# Editing a nanobody against ribosome-binding factor A

The nanobody covers a mixed surface on ribosome-binding factor A from Methylobacterium, where one face of a helix lies beside strands and loops. This surface offers aromatic rings and prolines for packing, and a cluster of aspartates for polar contacts.

Target sequence, possibly one domain of the protein: MVDTEITPALKDAIETVIRQELGRFGIAQVEAIGTEDHDGDPVIRVLVHYSHADAEPDPKVASETITKLNDRLFELKEPRFAYISHDVPEVVRRRRGRP

Starting nanobody: QVQLVESGGGSVQAGGSLRLSCAASGTTLSRYAMGWFRQAPGKEREGVAALREAFGKTYYADSVKGRFTVSLDNAKNTVYLQMNSLKPEDTALYYCAAGYGHGRSALTADGMNYWGQGTQVTVSA

Predicted starting complex, target first:
């Protein structure tokens, strides 16, 4: 049910918006999955994987991106709302005297 | 460009009823999750009722279930909150909001993009 509800055209449209609005922060990958929230309501989860640990956009840019994405989905007659999760790589510091 | 304007607030005795209205301009309300929020003095704003027209879904805070009803009139581009069996603890400034919240996140402020200025509801014992 869930993953089969997102067409390649819809995935392309989502990725286009994400790369337009967030691309300057260095994007490694964009995933878009149809799923359900805790109440069983259909949603689209967009996961943005960044290339660098300190690249995540500030809250204002993140909020504006959500708005632009959902406006685009409305233009495409998509009734689900999308929300965005931002995934940045972890930085692991090496300790003195350890391997 | 999107504007939300609440009306219908006022003073009423406990046990009474009021209907709040939220008229929108600059957009079509059915494209959003719509919500009613309230803030009593000294308390945080809380979600009261929410509606997602596209899926025919409504959500209510436990404190108002069975007493309040949210609805949308597409022809008037207006969302309503029918409040029955009012109690003094319902006294608050009531806000209309619209946004991209989903499920119960439509009852949280984080899920809303546009806000009205609020209309006061006062319920006396």
């Amino acid at each position: 049910m869930v993953d089969t509800e997102i067409t390649p055209a819809l995935k392309d449209a989502i990725e286009t918006v994400i790369r337009q609005e967030l691309g300057r922060f260095g994007i490694a990958q964009v995933e878009a999955i149809g799923t359900e929230d805790h109440d069983g309501d259909p949603v689209i989860r967009v996961l943005v994987h960044y290339s660098h640990a300190d690249a995540e956009p500030d809250p204002k840019v993140a909020s504006e991106t959500i708005t632009k994405l959902n406006d685009r989905l409305f233009e495409l007659k998509e009734p689900r709302f999308a929300y965005i999760s931002h995934d940045v790589p972890e930085v692991v510091r090496r300790r003195r005297g350890r391997p | 460009q999107v504007q939300l304007v609440e009306s219908g607030g006022g003073s009423v005795q406990a046990g009474g009823s009021l209907r709040l209205s939220c008229a929108a301009s600059g957009t079509t309300l059915s494209r959003y999750a719509m919500g009613w929020f309230r803030q009593a003095p000294g308390k945080e704003r809380e979600g009261v009722a929410a509606l997602r027209e596209a899926f025919g879904k409504t959500y209510y805070a436990d404190s108002v279930k069975g007493r309040f009803t949210v609805s949308l009139d597409n022809a008037k581009n207006t969302v309503y909150l029918q409040m029955n069996s009012l109690k003094p603890e319902d006294t608050a400034l009531y806000y209309c909001a619209a946004g991209y919240g989903h499920g119960r996140s439509a009852l949280t402020a984080d899920g809303m993009n546009y806000w009205g200025q609020g209309t006061q509801v006062t319920v006396s014992a």

No binder here has been made or tested, and all structures and binding effects are predictions. Residues are numbered sequentially along each chain, without an antibody numbering scheme. Every edit is in the binder's CDR loops, and each variant is built from and compared with the best design so far.

## Y114L

Q: Binder Tyr114, at the end of CDR3, has no steady contact with the target. What happens when it becomes leucine?

A: The variant ranks lower, and the model cannot place it reliably on the target. Contacts do not explain this, though the ring may support the loop's shape. Tyr114 stays.

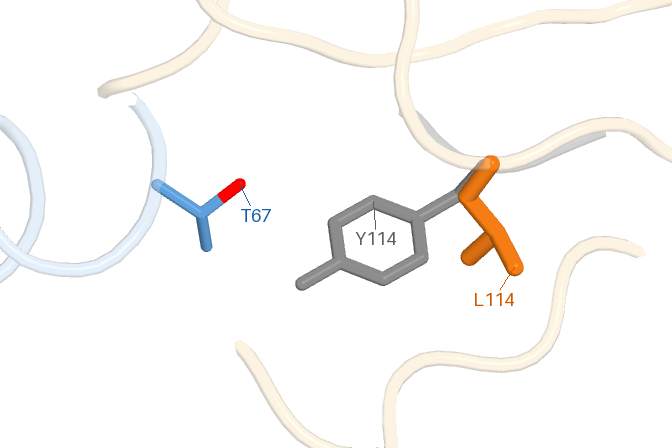
Y114L near target Thr67, laid onto the earlier pose, with the old side chain gray, the new one orange and target residues blue. These views use one predicted model apiece and draw its polar contacts as dashes; the text counts only contacts that most of the models share.

## R31D

Q: Binder Arg31 in CDR1 rests against Phe74 on the target helix. How does aspartate fare there?

A: Computed binding goes down, and no dependable pose emerges. Aspartate is shorter and puts a negative charge near target Asp71, which may cost packing and add repulsion. The edit is dropped.

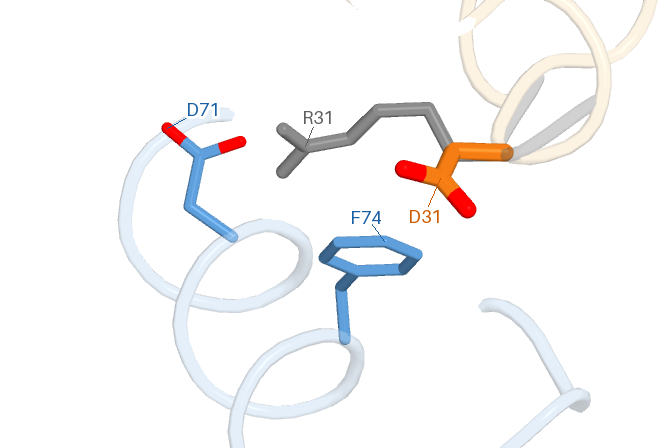
R31D laid onto the earlier pose, with target Asp71 and Phe74.

## R31L, R52E, F55Y and R104W

Q: Binder Arg31 touches target Phe74. In CDR2, Arg52 hydrogen-bonds to the backbone of target Pro79 and lies against Phe81, while Phe55 covers target Pro42, Pro79 and Arg80. In CDR3, Arg104 meets target Asp39 through packing and a backbone hydrogen bond. What follows from editing all four?

A: The variant is less likely to bind, by the model, and its placement is uncertain. Removing three arginines and adding a glutamate plausibly suits this acidic surface poorly, but no single edit can be blamed. None is kept.

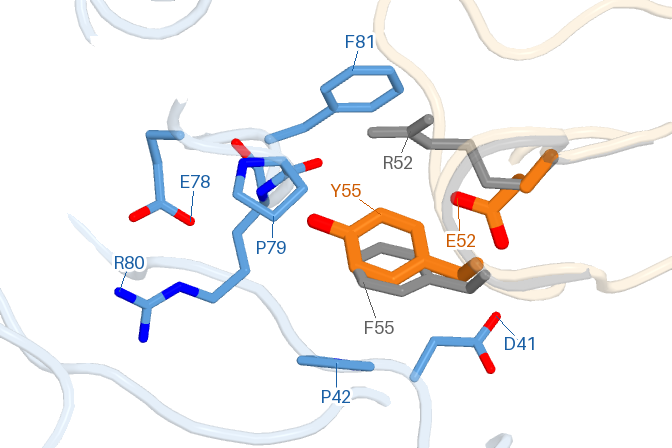
F55Y and R52E laid onto the earlier pose, with target Asp41, Pro42, Pro79, Arg80 and Phe81.

## R31W

Q: Binder Arg31 lies against the ring of target Phe74. What does tryptophan do in its place?

A: The result is a predicted loss, with no trustworthy pose. Aromatic rings can pack well together, but this rigid, uncharged one may fit less easily than a flexible, positive chain. Arg31 remains.

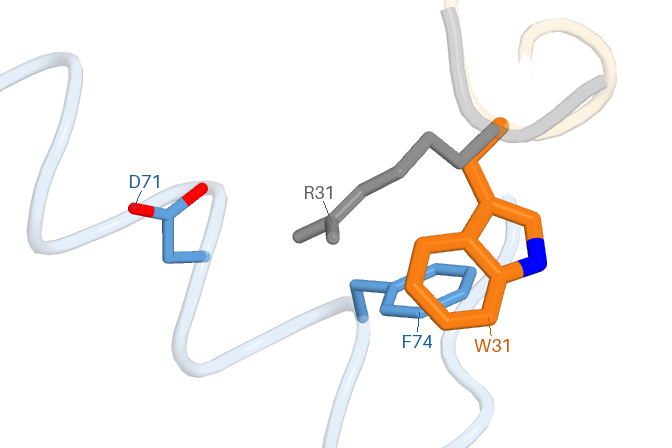
R31W laid onto the earlier pose, beside target Asp71 and Phe74.

## L29I, Y100R, R104A and N113D

Q: Binder Leu29 in CDR1 has no lasting target contact. In CDR3, Tyr100 packs against target Asn70 and Phe81 and hydrogen-bonds to Asp71, Arg104 meets target Asp39, and Asn113 hydrogen-bonds to target Thr67. How does this set of edits rank?

A: It ranks lower and is set aside. Without a reliable pose, and with four edits at once, the cause stays open and any one of them could be harmless alone.

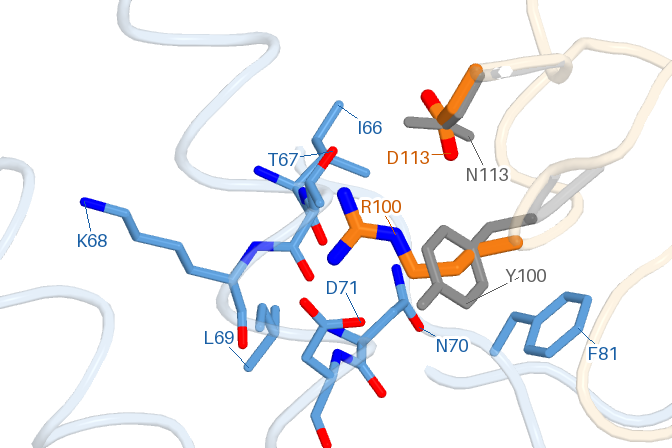
Y100R and N113D laid onto the earlier pose, with target Ile66 through Asp71 and Phe81.

## Y32L, R52Y, A54H and Y100L

Q: Binder Tyr32 in CDR1 grazes target Phe81, and Ala54 in CDR2 grazes target Pro79. Binder Arg52 contacts both of those residues, while Tyr100 reaches target Asn70, Asp71 and Phe81. What comes of replacing the four together?

A: Computed binding falls, and the model settles on no clear pose. The edits remodel much of the binder around target Pro79 and Phe81, so a poorer fit there is plausible. All are discarded.

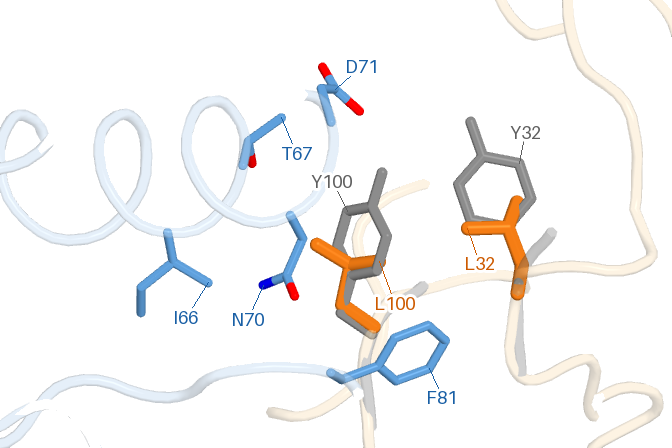
Y100L and Y32L laid onto the earlier pose, with target Ile66, Thr67, Asn70, Asp71 and Phe81.

## Y59K

Q: Binder Tyr59 in CDR2 leans on target Asp39 and hydrogen-bonds to Asp41. What is the effect of lysine?

A: This is a predicted gain, and Y59K is carried forward. Lys59 still packs against Asp39 and forms a salt bridge with it, in place of the bond to Asp41. Pairing opposite charges probably helps, but other contacts shift too. Binder Ala54 settles onto target Pro79, and the backbone of binder Ala106 bonds to Asp39. Binder His102 loses its contacts with target Asp37 and Tyr83, and binder Gly103 loses its backbone bond to Asp41.

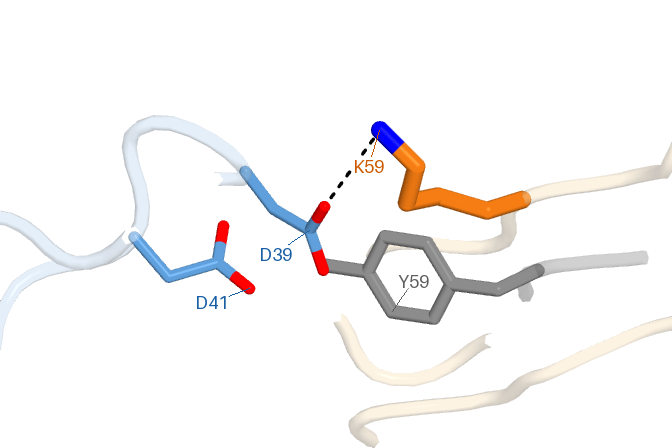
Y59K with target Asp39 and Asp41.

## F55L and G101L

Q: Binder Phe55 starts out against target Pro42, Pro79 and Arg80, while Gly101 in CDR3 makes no steady contact. How do leucines at both positions fare?

A: The variant ranks higher and becomes the best design so far. Leu55 packs against target Asp41 and Pro42, Leu101 reaches target Phe81, and binder Gly103 gains a backbone-to-backbone hydrogen bond with target His38. New nonpolar contact with Phe81 is a likely contributor, although neither edit is tried alone.

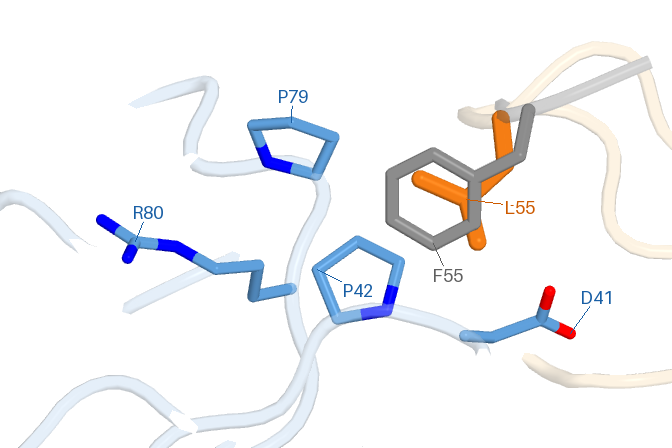
F55L with target Asp41, Pro42, Pro79 and Arg80.

## N113D

Q: Binder Asn113 now only brushes target Thr67. What does aspartate do here as a single edit?

A: Computed binding goes up, and the edit is kept. Asp113 has no steady target contact, so the interface offers no explanation. An effect on the shape of CDR3 is possible. The same edit belongs to an earlier losing set, which shows how little a group's result says about each member.

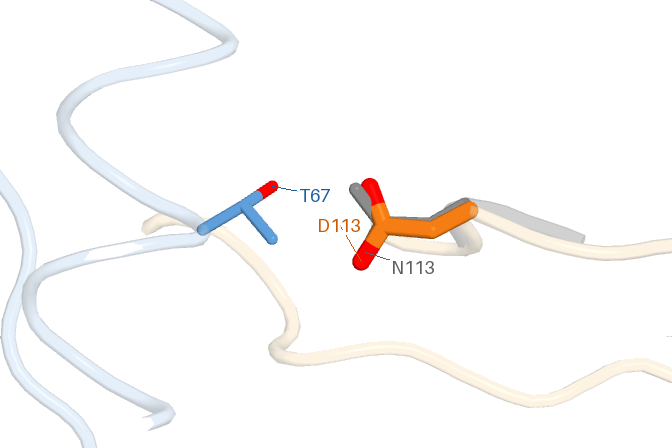
N113D near target Thr67.

## Y100P, G103R, R104Q and S105Y

Q: Binder Tyr100 now packs against target Thr67, Asn70 and Phe81 and bonds to Asp71. Binder Gly103 lightly touches target Asp37, His38 and Tyr83, and Arg104 skims Asp37. Binder Ser105 rests on target His38 and hydrogen-bonds to Asp39. What happens when CDR3 takes all four edits?

A: The predicted loss is large, and no credible pose remains. Proline restricts the backbone, and bulky residues replace glycine and serine, so the loop may no longer fit. The set is rejected, with no one cause isolated.

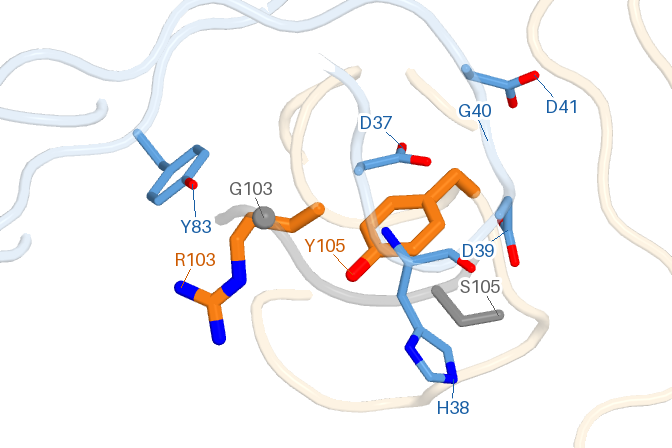
S105Y and G103R laid onto the earlier pose, with target Asp37 through Asp41 and Tyr83.

## Y100I and H102I

Q: Binder Tyr100 spans the target helix and Phe81, and binder His102 now sits against target Ile66. How does isoleucine serve at both positions?

A: The variant ranks far lower, with an uncertain pose, and is not kept. Isoleucine branches close to the backbone and has less reach than tyrosine. Lost packing or a cramped loop could be responsible, through either edit.

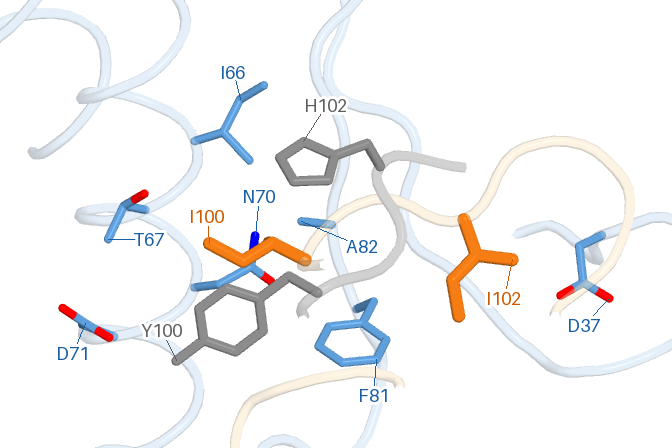
Y100I and H102I with target Asp37, Ile66, Thr67, Asn70, Asp71, Phe81 and Ala82.

## Y100R

Q: Binder Tyr100 touches target Thr67, Asn70 and Phe81, and bonds to Asp71. What does arginine alone change?

A: Computed binding stays about level, so Tyr100 is retained. Arg100 keeps the packing against Asn70 and Phe81 and forms a salt bridge with Asp71. Its contact with Thr67 goes, as does that of binder His102 with target Ile66. The charge pair may roughly offset the lost packing.

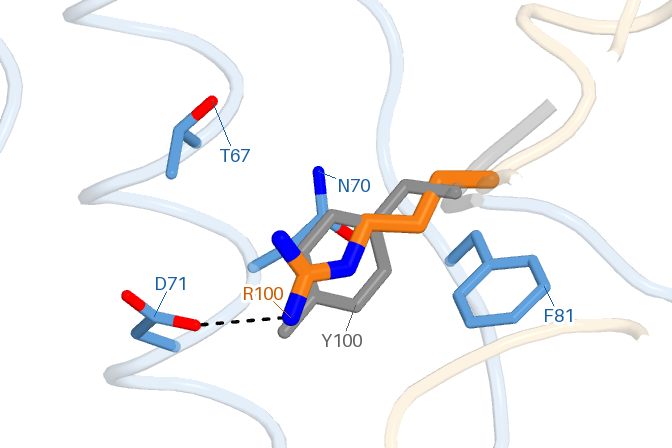
Y100R with target Thr67, Asn70, Asp71 and Phe81.

## Y100G

Q: Binder Tyr100 lies between target Phe81 and the helix residues Thr67, Asn70 and Asp71. What follows when glycine removes its side chain?

A: The variant is far less likely to bind, by the model, and is dropped. Gly100 has only a faint contact with Phe81. Together with the arginine result, this suggests that the position needs a side chain long enough to fill the space, though not necessarily a ring.

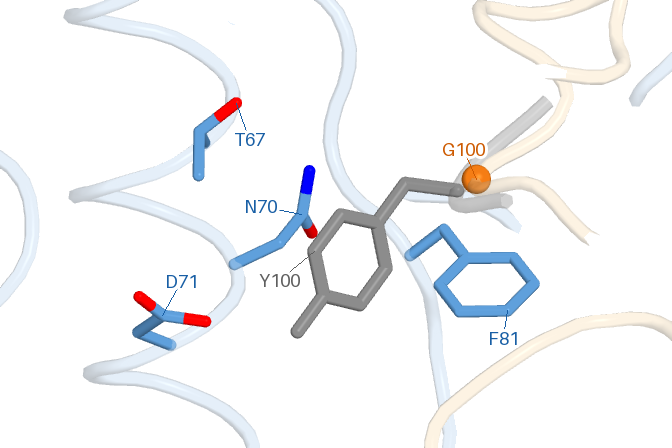
Y100G with target Thr67, Asn70, Asp71 and Phe81.

## R31N

Q: In the best design so far, binder Arg31 forms a salt bridge with target Asp71 as well as touching Phe74. How does asparagine compare?

A: It ranks lower, and Arg31 stays. Asn31 still packs against Phe74, but the salt bridge is gone. Positive charge probably matters here, which also fits the aspartate and tryptophan results.

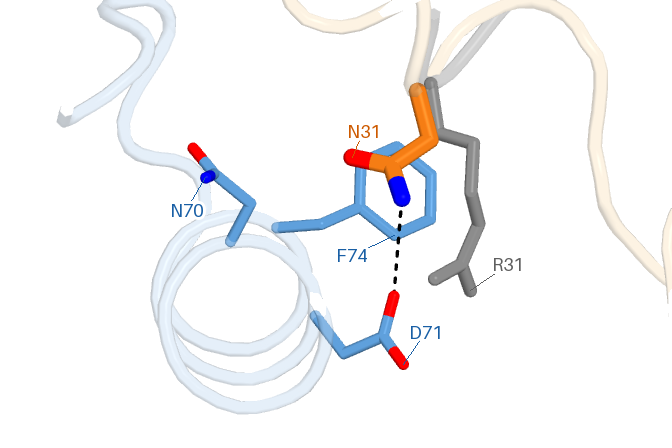
R31N with target Asn70, Asp71 and Phe74.

## Y100R and S105A

Q: Binder Tyr100 contacts the target helix and Phe81, while Ser105 touches target His38 and bonds to Asp39. What happens when Y100R is paired with alanine at 105?

A: Computed binding drops sharply, no reliable pose is found, and neither edit is kept. Since Y100R alone is about neutral, the comparison points to S105A, at least alongside Arg100. Alanine lacks serine's hydroxyl, so a lost hydrogen bond to Asp39 is the likely reason.

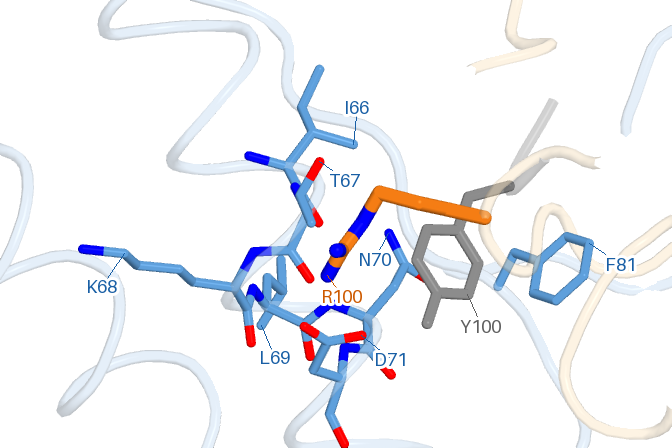
Y100R laid onto the earlier pose, with target Ile66 through Asp71 and Phe81.

## H102G

Q: Binder His102 packs against target Ile66. What is the effect of glycine here?

A: The ranking is essentially unchanged, and His102 remains. Gly102 leaves Ile66 and only grazes target Tyr83, so the histidine's packing seems to add little. In the earlier isoleucine pair, then, the mere absence of histidine is unlikely to explain the loss.

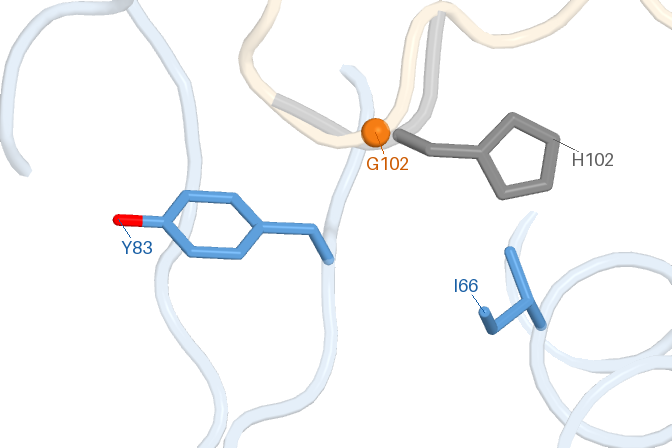
H102G with target Ile66 and Tyr83.

## L55S

Q: Binder Leu55 lies against target Asp41 and Pro42. How does serine do?

A: The edit brings a predicted loss and is discarded. Ser55 holds no steady contact, although binder Lys57 now packs against Asp41. A small polar side chain probably cannot replace the nonpolar cover over Pro42.

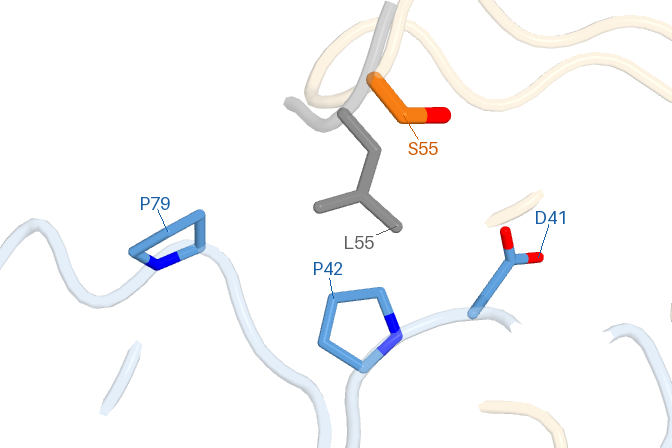
L55S with target Asp41, Pro42 and Pro79.

## R31K, L55F, K59Y and Y100F

Q: Binder Arg31 contacts target Asp71 and Phe74, Leu55 covers target Asp41 and Pro42, and Lys59 pairs with target Asp39. Binder Tyr100 packs against the helix and Phe81 and bonds to Asp71. What comes of two conservative swaps plus a return to the starting residues at 55 and 59?

A: The variant is more likely to bind, by the model, and all four edits are kept. Lys31 preserves the salt bridge and the Phe74 contact. Phe55 extends its packing to target Pro79, Tyr59 trades the salt bridge for a hydrogen bond to Asp41, and binder Lys57 gains packing against Asp41. Phe100 keeps tyrosine's packing without the bond to Asp71, which therefore looks dispensable here.

No single edit can take the credit. Two of them reverse edits from earlier gains, so a residue's value may depend on the rest of the design.

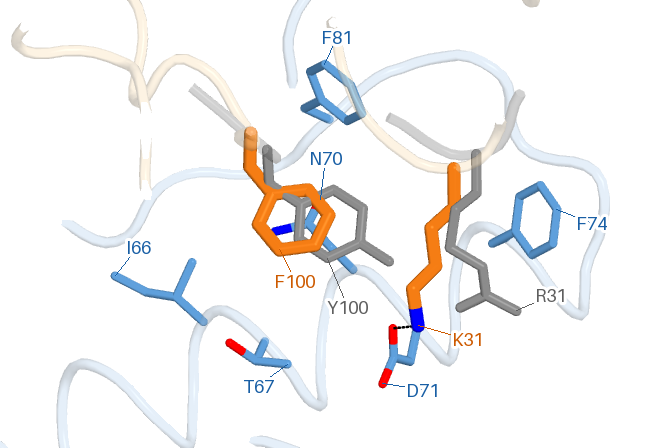
Y100F and R31K with target Ile66, Thr67, Asn70, Asp71, Phe74 and Phe81.

## A33E, R52S, A54Y and A106D

Q: Binder Ala33 in CDR1 touches target Phe81, Ala54 touches target Pro79, and Arg52 contacts both. The backbone of binder Ala106 bonds to target Asp39. How do these four replacements fare?

A: The variant ranks much lower, cannot be placed with confidence, and is dropped. Larger side chains may crowd the close-fitting alanine sites, and added negative charge may repel the target's aspartates. Losing Arg52 could also contribute.

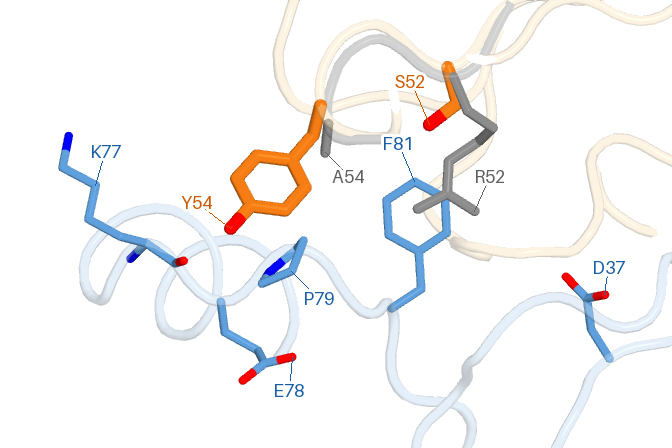
A54Y and R52S laid onto the earlier pose, with target Asp37, Lys77, Glu78, Pro79 and Phe81.

## The overall best design

The best design is the variant that adds R31K, L55F, K59Y and Y100F. It differs from the start by R31K, Y100F, G101L and N113D, ranks far higher, and has a confidently predicted interface.

Its sequence: QVQLVESGGGSVQAGGSLRLSCAASGTTLSKYAMGWFRQAPGKEREGVAALREAFGKTYYADSVKGRFTVSLDNAKNTVYLQMNSLKPEDTALYYCAAGFLHGRSALTADGMDYWGQGTQVTVSA

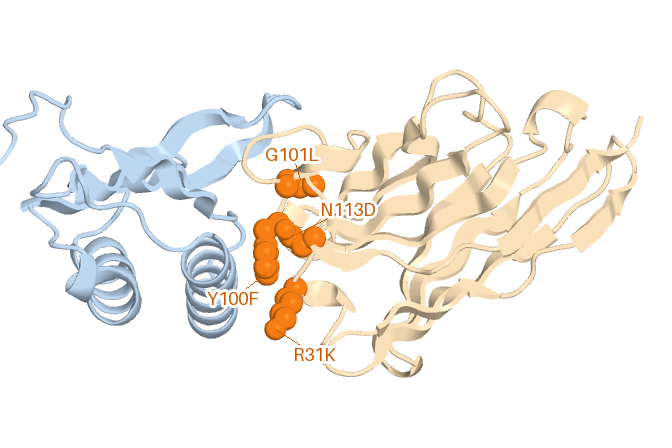
The whole final complex, with the target pale blue, the binder pale orange and the side chains that differ from the start as orange spheres.

## What this target wants from a binder

The predictions favor close packing around target Phe81, supplied by binder Ala33, Arg52, Phe100 and Leu101. Position 100 also reaches the target helix and appears to need a large side chain: phenylalanine and tyrosine occur in improved designs, and arginine is tolerated. Position 55 favors a sizeable nonpolar residue, phenylalanine or leucine, over target Pro42. Nearby, binder Ala54 and Arg52 hold target Pro79.

The target's aspartates favor positive charges and hydrogen-bond donors. Binder position 31 suits lysine or arginine, which can pair with Asp71 while lying against Phe74. Binder Lys57 forms a salt bridge with Asp41, and position 59 accepts tyrosine or lysine beside Asp39. Binder Ser105 and the backbones of Gly103 and Ala106 anchor CDR3 to target His38 and Asp39, while His102 seems less important.

The predictions argue against aspartate, asparagine or tryptophan at 31, serine at 55, glycine at 100 and probably alanine at 105. Every variant that replaces Arg52 ranks lower, though always with other edits present. Positions without steady contacts also deserve care, since the model prefers aspartate to asparagine at 113 and tyrosine to leucine at 114.